The target was a eukaryotic WLM domain-containing protein, possibly a single domain of it. Its binding site lay mostly on helices, where a hydrophobic patch adjoined an acidic, polar stretch.

Target sequence: MEWQIPTIRALKRQPQVDEAQRILERIASYVLPIMSKRQYRVQQLLEFFPKNANLLGMNVNHGWKIYVRLRPAARPTSFLPFEDLLGTMLHELVHMKIGPHNAAFYKLLDELTSEMETLMAQGLIGGLASLARSSKTLAKDMCVALYSVRKYI

Starting nanobody (VHH): QVQLVESGGGMVQPGGSLRLSCAASGFTFSSSNMHWVRRAPGKGPEWVSTISGDSGFTSYADSVEGRFTISRDNAKNTLYLQMNSLKPEDTALYYCAKLDVDKNGNFVLYWGQGTQVTVSS

Computed backbone of the complex, before any changes:
């Protein structure tokens, strides 16, 4: 069963809105298998840029809204590294089940992070195997994955 | 910098067992998730198993679950794969692998040269 986030929106009044939108969509595509496995339903994935520089993400009402800071507080014209954004999203997904930052929270976060790494490894391997068996048409759709896969072997 | 060296492969009859090892260097092994990948003759690579840095998380492909066990010894910087009840379809070149992020933020997978496992009568 596949879960899709109905609304994914970047801030329209910040620079590079299209890139911010693509980053949010990339986050969503990475976590989709985790959300589907665990039946986490996120309704809105939104960029925010809060004045509090330490606030990286927020989960409102168990997935009604998840906010992710995409940009350093001091440099709104740039983006945080994608692996950090993915980490923020996984952190907020734990809040689907656990509110306080206690031992159970961090145990579940470790589980989601390990599942994410497993899926990323499977995806890189699957992309390579699919390319080896597939026509050239699939190679166009895998352009970004081909850059990642070219570092195998 | 990252170096992964697999060993312990060989020839074995169906139903037999082997233990693979992977010597790791050039990174902080104990904090890294590690993976086993295999490539059968004439086929593409297949993910086999994953273990977290503290061994608290393990995961297996459906085709090997219940027969293979991933483990690690962080004091020796070594990853293991215990393979029991081997079948001819397990015949492959086995690699240990590490997921990383390059300077551009791309996810990349490093692996060694592999060790050959052959299961045949």
């Amino acid at each position: 069963m596949e879960w899709q986030i109905p609304t994914i929106r970047a801030l329209k009044r910040q620079p590079q809105v299209d890139e911010a939108q693509r980053i949010l969509e990339r986050i969503a595509s990475y976590v989709l298998p985790i959300m589907s496995k665990r039946q986490y339903r996120v309704q809105q994935l939104l960029e925010f840029f809060p004045k509090n520089a330490n606030l990286l993400g927020m989960n409102v009402n168990h997935g009604w809204k998840i906010y992710v800071r995409l940009r350093p507080a001091a440099r709104p014209t740039s983006f945080l590294p994608f692996e950090d954004l993915l980490g923020t999203m996984l952190h907020e997904l734990v809040h689907m089940k656990i509110g306080p930052h206690n031992a159970a929270f961090y145990k579940l976060l470790d589980e989601l992070t390990s599942e994410m790494e497993t899926l990323m490894a499977q995806g890189l391997i699957g992309g390579l195997a699919s390319l080896a068996r597939s026509s050239k048409t699939l190679a166009k759709d895998m352009c970004v994955a081909l850059y990642s896969v070219r570092k195998y072997i | 910098q990252v170096q992964l060296v697999e060993s312990g492969g060989g020839m074995v009859q169906p139903g037999g067992s082997l233990r693979l090892s992977c010597a790791a260097s050039g990174f902080t092994f104990s904090s890294s998730n590690m993976h086993w990948v295999r490539r059968a003759p004439g086929k593409g690579p297949e993910w086999v198993s994953t273990i977290s840095g503290d061994s608290g998380f393990t995961s297996y492909a459906d085709s090997v679950e219940g027969r293979f066990t991933i483990s690690r010894d962080n004091a020796k910087n070594t990853l293991y794969l215990q393979m029991n009840s081997l079948k001819p379809e397990d015949t492959a070149l086995y690699y240990c692998a590490k997921l990383d992020v390059d300077k551009n933020g791309n996810f990349v997978l490093y692996w060694g040269q592999g060790t050959q496992v052959t299961v045949s009568s």

Residues are numbered sequentially along each chain, not by an antibody scheme. Initially, the binder's framework residues V37, P45, W47 and W111 covered target T118, Q122, I125, L128 and A129. CDR1 and CDR2 met the target between S114 and A121, while CDR3 reached hydrophobic target residues including Y30, F82, M120 and L124.

Every structure here, like every gain or loss, was a computed estimate rather than a measurement. Each variant was made from, and compared with, the baseline, meaning the best design so far.

## Variant 1

F57T with F107Y was predicted to be very damaging. Binder F57 had rested against target S114 and E115, and binder F107 against target Y30, F82 and M120. Losing one ring or burying a hydroxyl on the other may have hurt, but no reliable pose emerged.

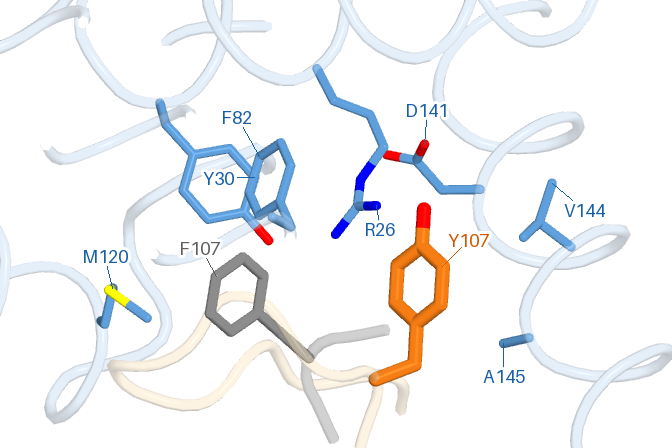
F107Y is shown with the old side chain gray, the new one orange, and target residues including Y30, F82 and M120 blue. These views use one predicted model apiece and draw its polar contacts as dashes; some don't hold up in repeat predictions, and the text doesn't count them.

## Variant 2

With S31K, F57S, V101I and V108Q, predicted affinity fell sharply. The binder could not be placed confidently. Serine probably could not replace the packing of its F57 ring, though the swaps also altered V101, which had met target E83.

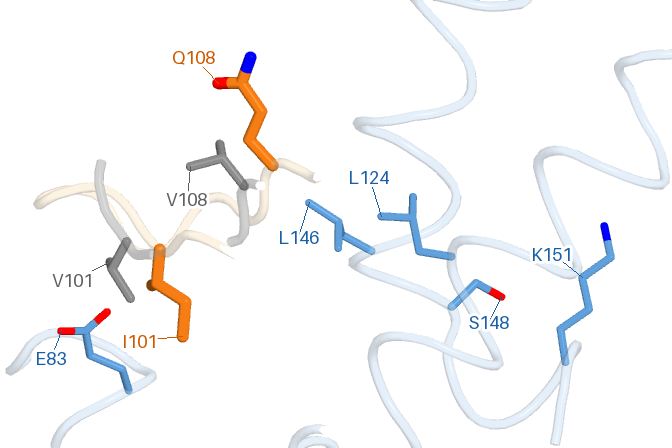
V101I and V108Q appear with target E83 and L124.

## Variant 3

N33D with N106S was computed to be strongly unfavorable, leaving no dependable pose. N33 in CDR1 had lain against target E117, so aspartate may have introduced charge repulsion. Binder N106 had only grazed target S148.

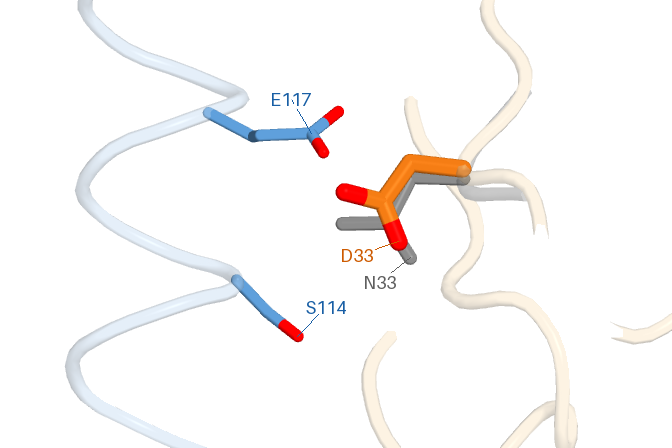
N33D is overlaid on the earlier pose beside target S114 and E117.

## Variant 4

With just V101I and V108Q, predicted affinity fell. These CDR3 valines had contacted target E83 and, marginally, L124, and the new pose was uncertain. The loss was smaller than in variant 2, suggesting that S31K, F57S or both had added harm there.

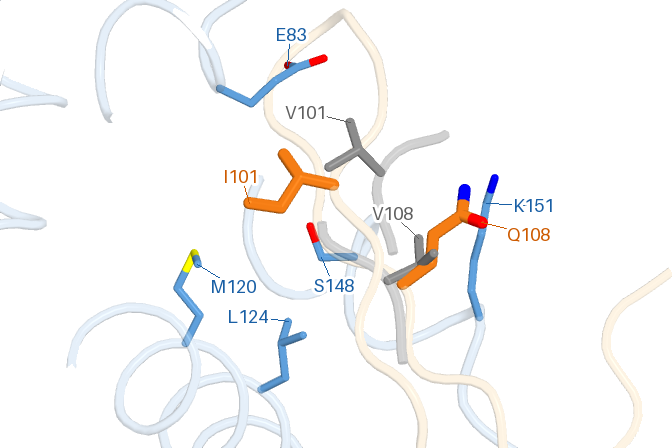
V101I and V108Q are overlaid on the earlier pose near target E83 and L124.

## Variant 5

Together, D102Q, N106H, V108S and L109Y were predicted to be severely damaging. L109 in CDR3 had nestled against target L124 and I125, an aliphatic surface that may suit leucine better than bulky tyrosine. No trustworthy pose was available to check this.

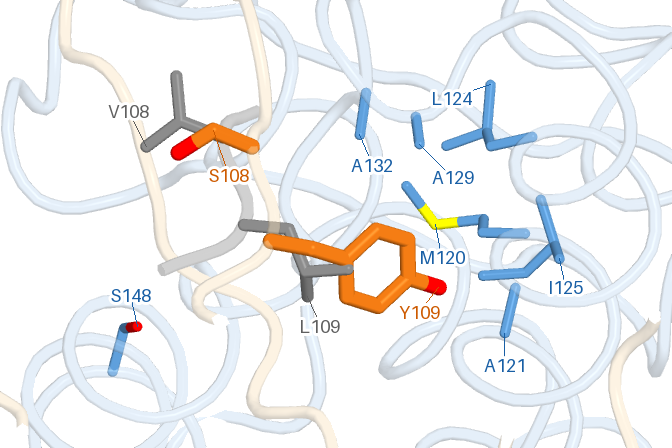
L109Y and V108S appear with target L124 and I125.

## Variant 6

After S52F, D54R, F57T and G105N, predicted affinity fell steeply, and the binder's placement was unresolved. Of the replaced residues, only F57 had packed substantially against the target, again casting suspicion on the loss of its ring.

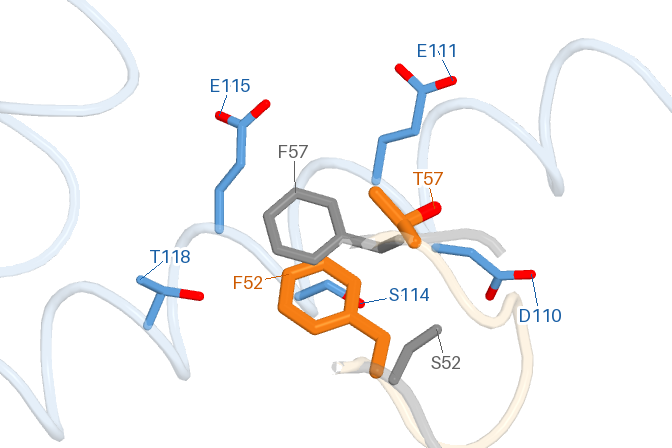
F57T and S52F are overlaid on the earlier pose near target S114 and E115.

## Variant 7

The combination of F57P, D102S, V108L and L109F was computed to be highly unfavorable. Proline could have distorted CDR2, and phenylalanine could have crowded target L124 and I125, but the model was too uncertain to tell.

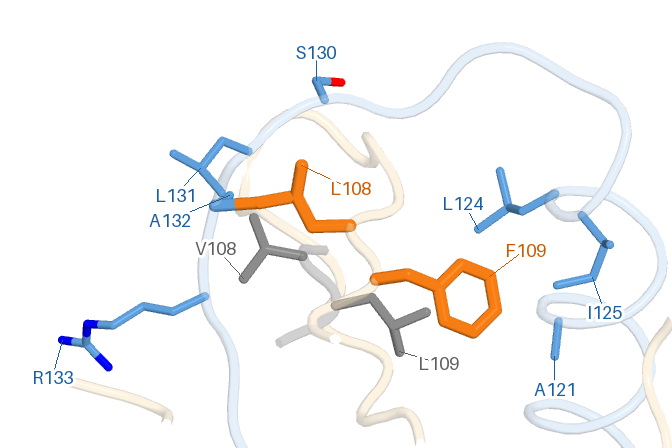
L109F and V108L are drawn with target A121, L124 and I125.

## Variant 8

H35Y, S59L, D102H and F107E were predicted to be very damaging, and gave no credible pose. Glutamate put a charge where binder F107 had met hydrophobic target residues, a likely penalty. Tyrosine may also have been too large where binder H35 had touched target A121.

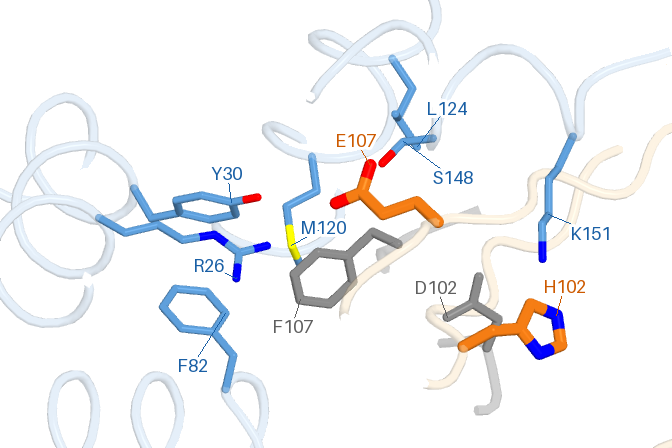
F107E and D102H are overlaid on the earlier pose with target Y30, F82 and M120.

## Variant 9

With N106E and Y110L, predicted affinity rose, and this became the baseline. Binder position 106 traded a glancing contact with target S148 for one with R26, while binder position 110 made no steady contact before or after. The pose shifted, separating binder P45 from target A129. Attraction between glutamate and arginine may have helped, but the contacts explained little.

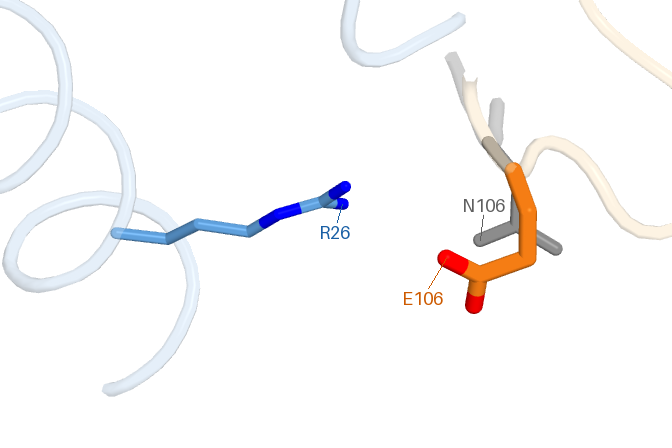
N106E appears near target R26, with the old binder overlaid on the new pose.

## Variant 10

S52D, F57W, L99I and D100L were computed to be unfavorable. In a shifted pose, binder W57 added target T118 to that position's contacts, I99 added target A121 and L124, and L100 reached target M142. The extra packing did not explain the loss, though binder D52 brought a negative charge toward an acidic helix.

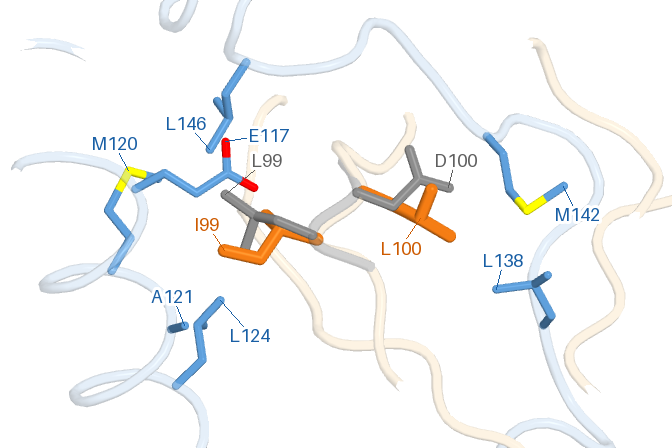
L99I and D100L appear with target E117, M120, L124 and M142.

## Variant 11

On making S32V, D100E, F107V and V108F, predicted affinity fell greatly, with no convincing pose. Binder F107 had spanned target Y30, F82, E83 and M120. Valine was probably too short to do so, and a ring at the next position brought no rescue.

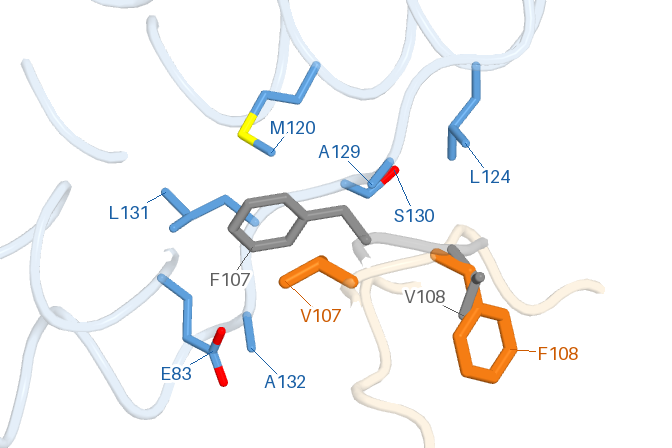
F107V and V108F are shown with target E83, M120 and L124.

## Variant 12

T50Y, D54S, F57Y and N104S were predicted to be advantageous, and all were carried into the baseline. Binder T50 had only brushed target T118, whereas Y50 lay against target S114 and E117. As the pose shifted, the binder's ring at 57 moved from target S114 and E115 to D110, E111 and S114.

D54S removed a negative charge near target D110, plausibly easing repulsion, while binder S104 made no steady contact. Binder S55 and S59 gained hydrogen bonds to target D110 and S114, respectively, and binder H35 left target A121. Tyrosine, offering a broad face and a polar tip, may suit this polar helix.

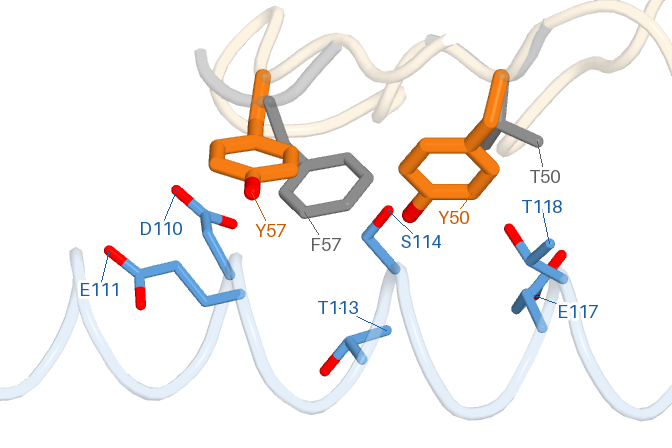
F57Y and T50Y appear with target D110, E111, S114 and E117, with the old binder overlaid on the new pose.

## Variant 13

With Y50T, S59T, D100W and G105N, predicted affinity fell. The repositioned binder gained contacts, including hydrogen bonds from its T50, S52 and N105 to target T118, D110 and R26, respectively, and packing of its W100 against target V144. These gains apparently did not repay the loss of binder Y50's packing, S59's bond to target S114 and Y57's contact with target D110.

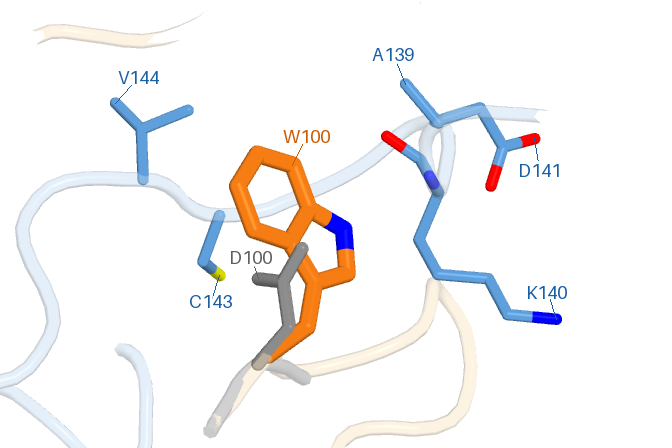
D100W appears near target V144, with the old binder overlaid on the new pose.

## Variant 14

V101N with V108W was predicted to be damaging. The pose moved, binder N101 hydrogen-bonded to target E83 where valine had packed, and binder W108 reached target L138. These contacts offered no clear explanation, although a new hydrogen bond does not always offset the cost of shedding water.

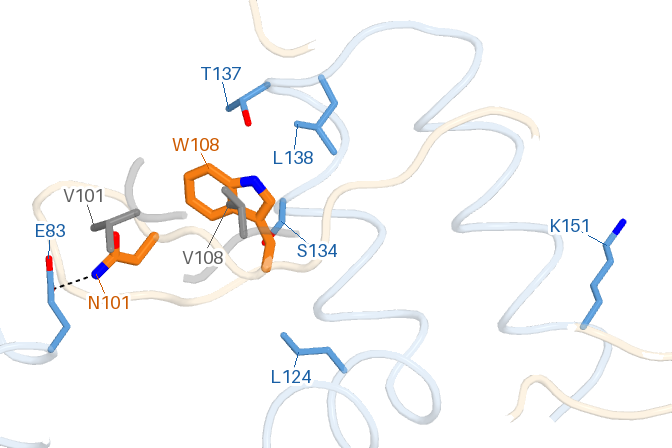
V108W and V101N are drawn with target E83 and L138.

## Variant 15

The swaps L99W, V101N, F107H and V108N were computed to be very unfavorable, and the binding geometry became uncertain. Tryptophan may have overfilled binder L99's place against target E117 and M120, while histidine offered less hydrophobic surface than binder F107.

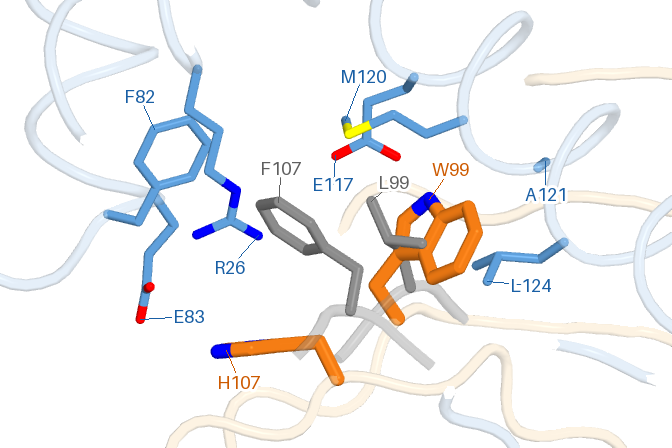
F107H and L99W are overlaid on the earlier pose near target F82, E117 and M120.

## Variant 16

When Y50T and Y57F restored two starting residues, predicted affinity fell. In the altered pose, binder T50 hydrogen-bonded to target T118, and binder F57 kept only target E111. Binder H35 regained target A121, but binder H35, S55 and S59 lost their hydrogen bonds to target E117, D110 and S114. This supported the tyrosines as a pair, without separating their contributions.

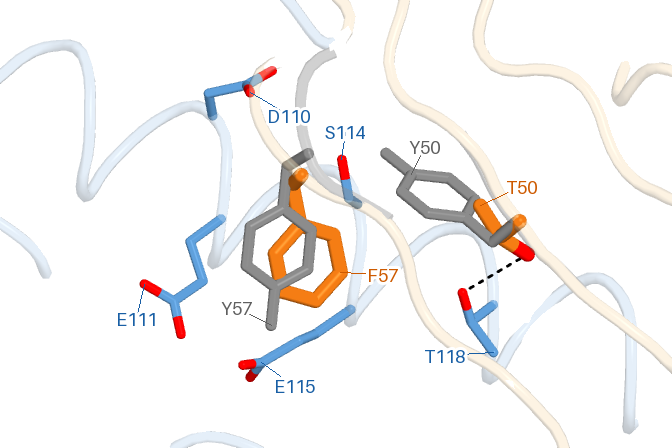
Y57F and Y50T appear with target E111, S114 and T118, with the old binder overlaid on the new pose.

## Variant 17

S55R with F107H was predicted to be severely damaging. Binder R55 lay against target D110 without serine's hydrogen bond. Binder H107 hydrogen-bonded to target E83 and retained M120, but lost Y30 and F82. As the pose shifted, binder P45 met target L128, and binder Y50 replaced S59 in bonding to target S114. Lost aromatic packing was a plausible cause, though neither swap was tested alone.

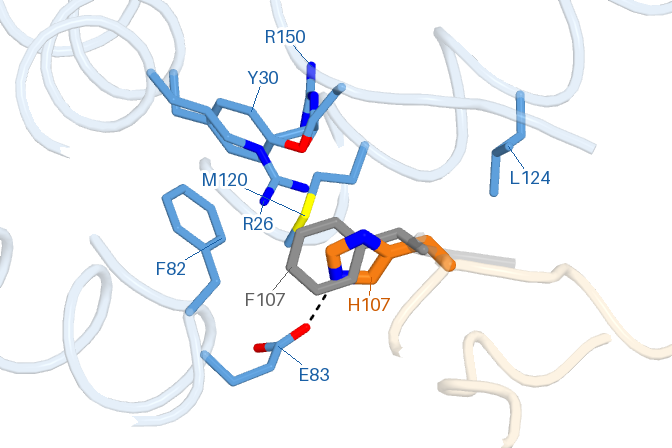
F107H is shown with target Y30, F82, E83 and M120.

## The resulting design

Variant 12 was the best overall, carrying T50Y, D54S, F57Y, N104S, N106E and Y110L. Its predicted affinity was far above that of the starting nanobody, and its interface was modelled with moderate confidence.

Final sequence: QVQLVESGGGMVQPGGSLRLSCAASGFTFSSSNMHWVRRAPGKGPEWVSYISGSSGYTSYADSVEGRFTISRDNAKNTLYLQMNSLKPEDTALYYCAKLDVDKSGEFVLLWGQGTQVTVSS

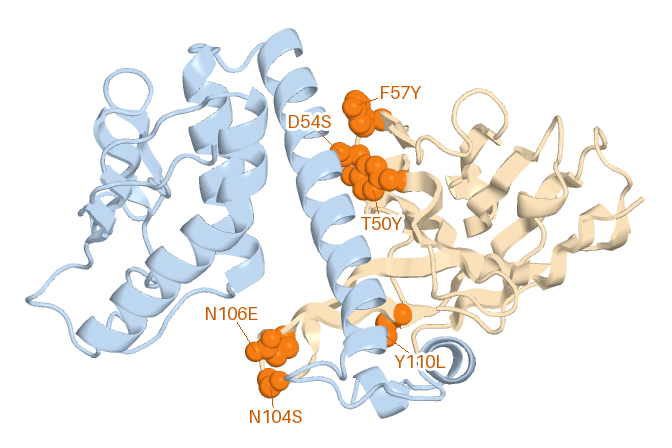
The whole complex shows the target pale blue, the binder pale orange and the side chains changed from the start as orange spheres.

On the target's hydrophobic surface, the predictions favored keeping binder F107 against target Y30, F82 and M120, supported by aliphatic L99, V101 and L109 in CDR3. Framework V37, P45 and W111 covered target I125 and L128, and framework W47 met target T118 and Q122, though none was varied.

Along the acidic helix, they favored neutral side chains able to pack or hydrogen-bond: tyrosines at binder positions 50 and 57, serines at 54, 55 and 59, and binder N33 and H35 facing target E117.

Because swaps always came in groups, the cautions remained inferences. The predictions favored avoiding negative charge near target D110 and E117, small residues or proline at binder position 57, aromatic rings at binder positions 99 and 109, and replacement of binder V101, V108 and especially F107.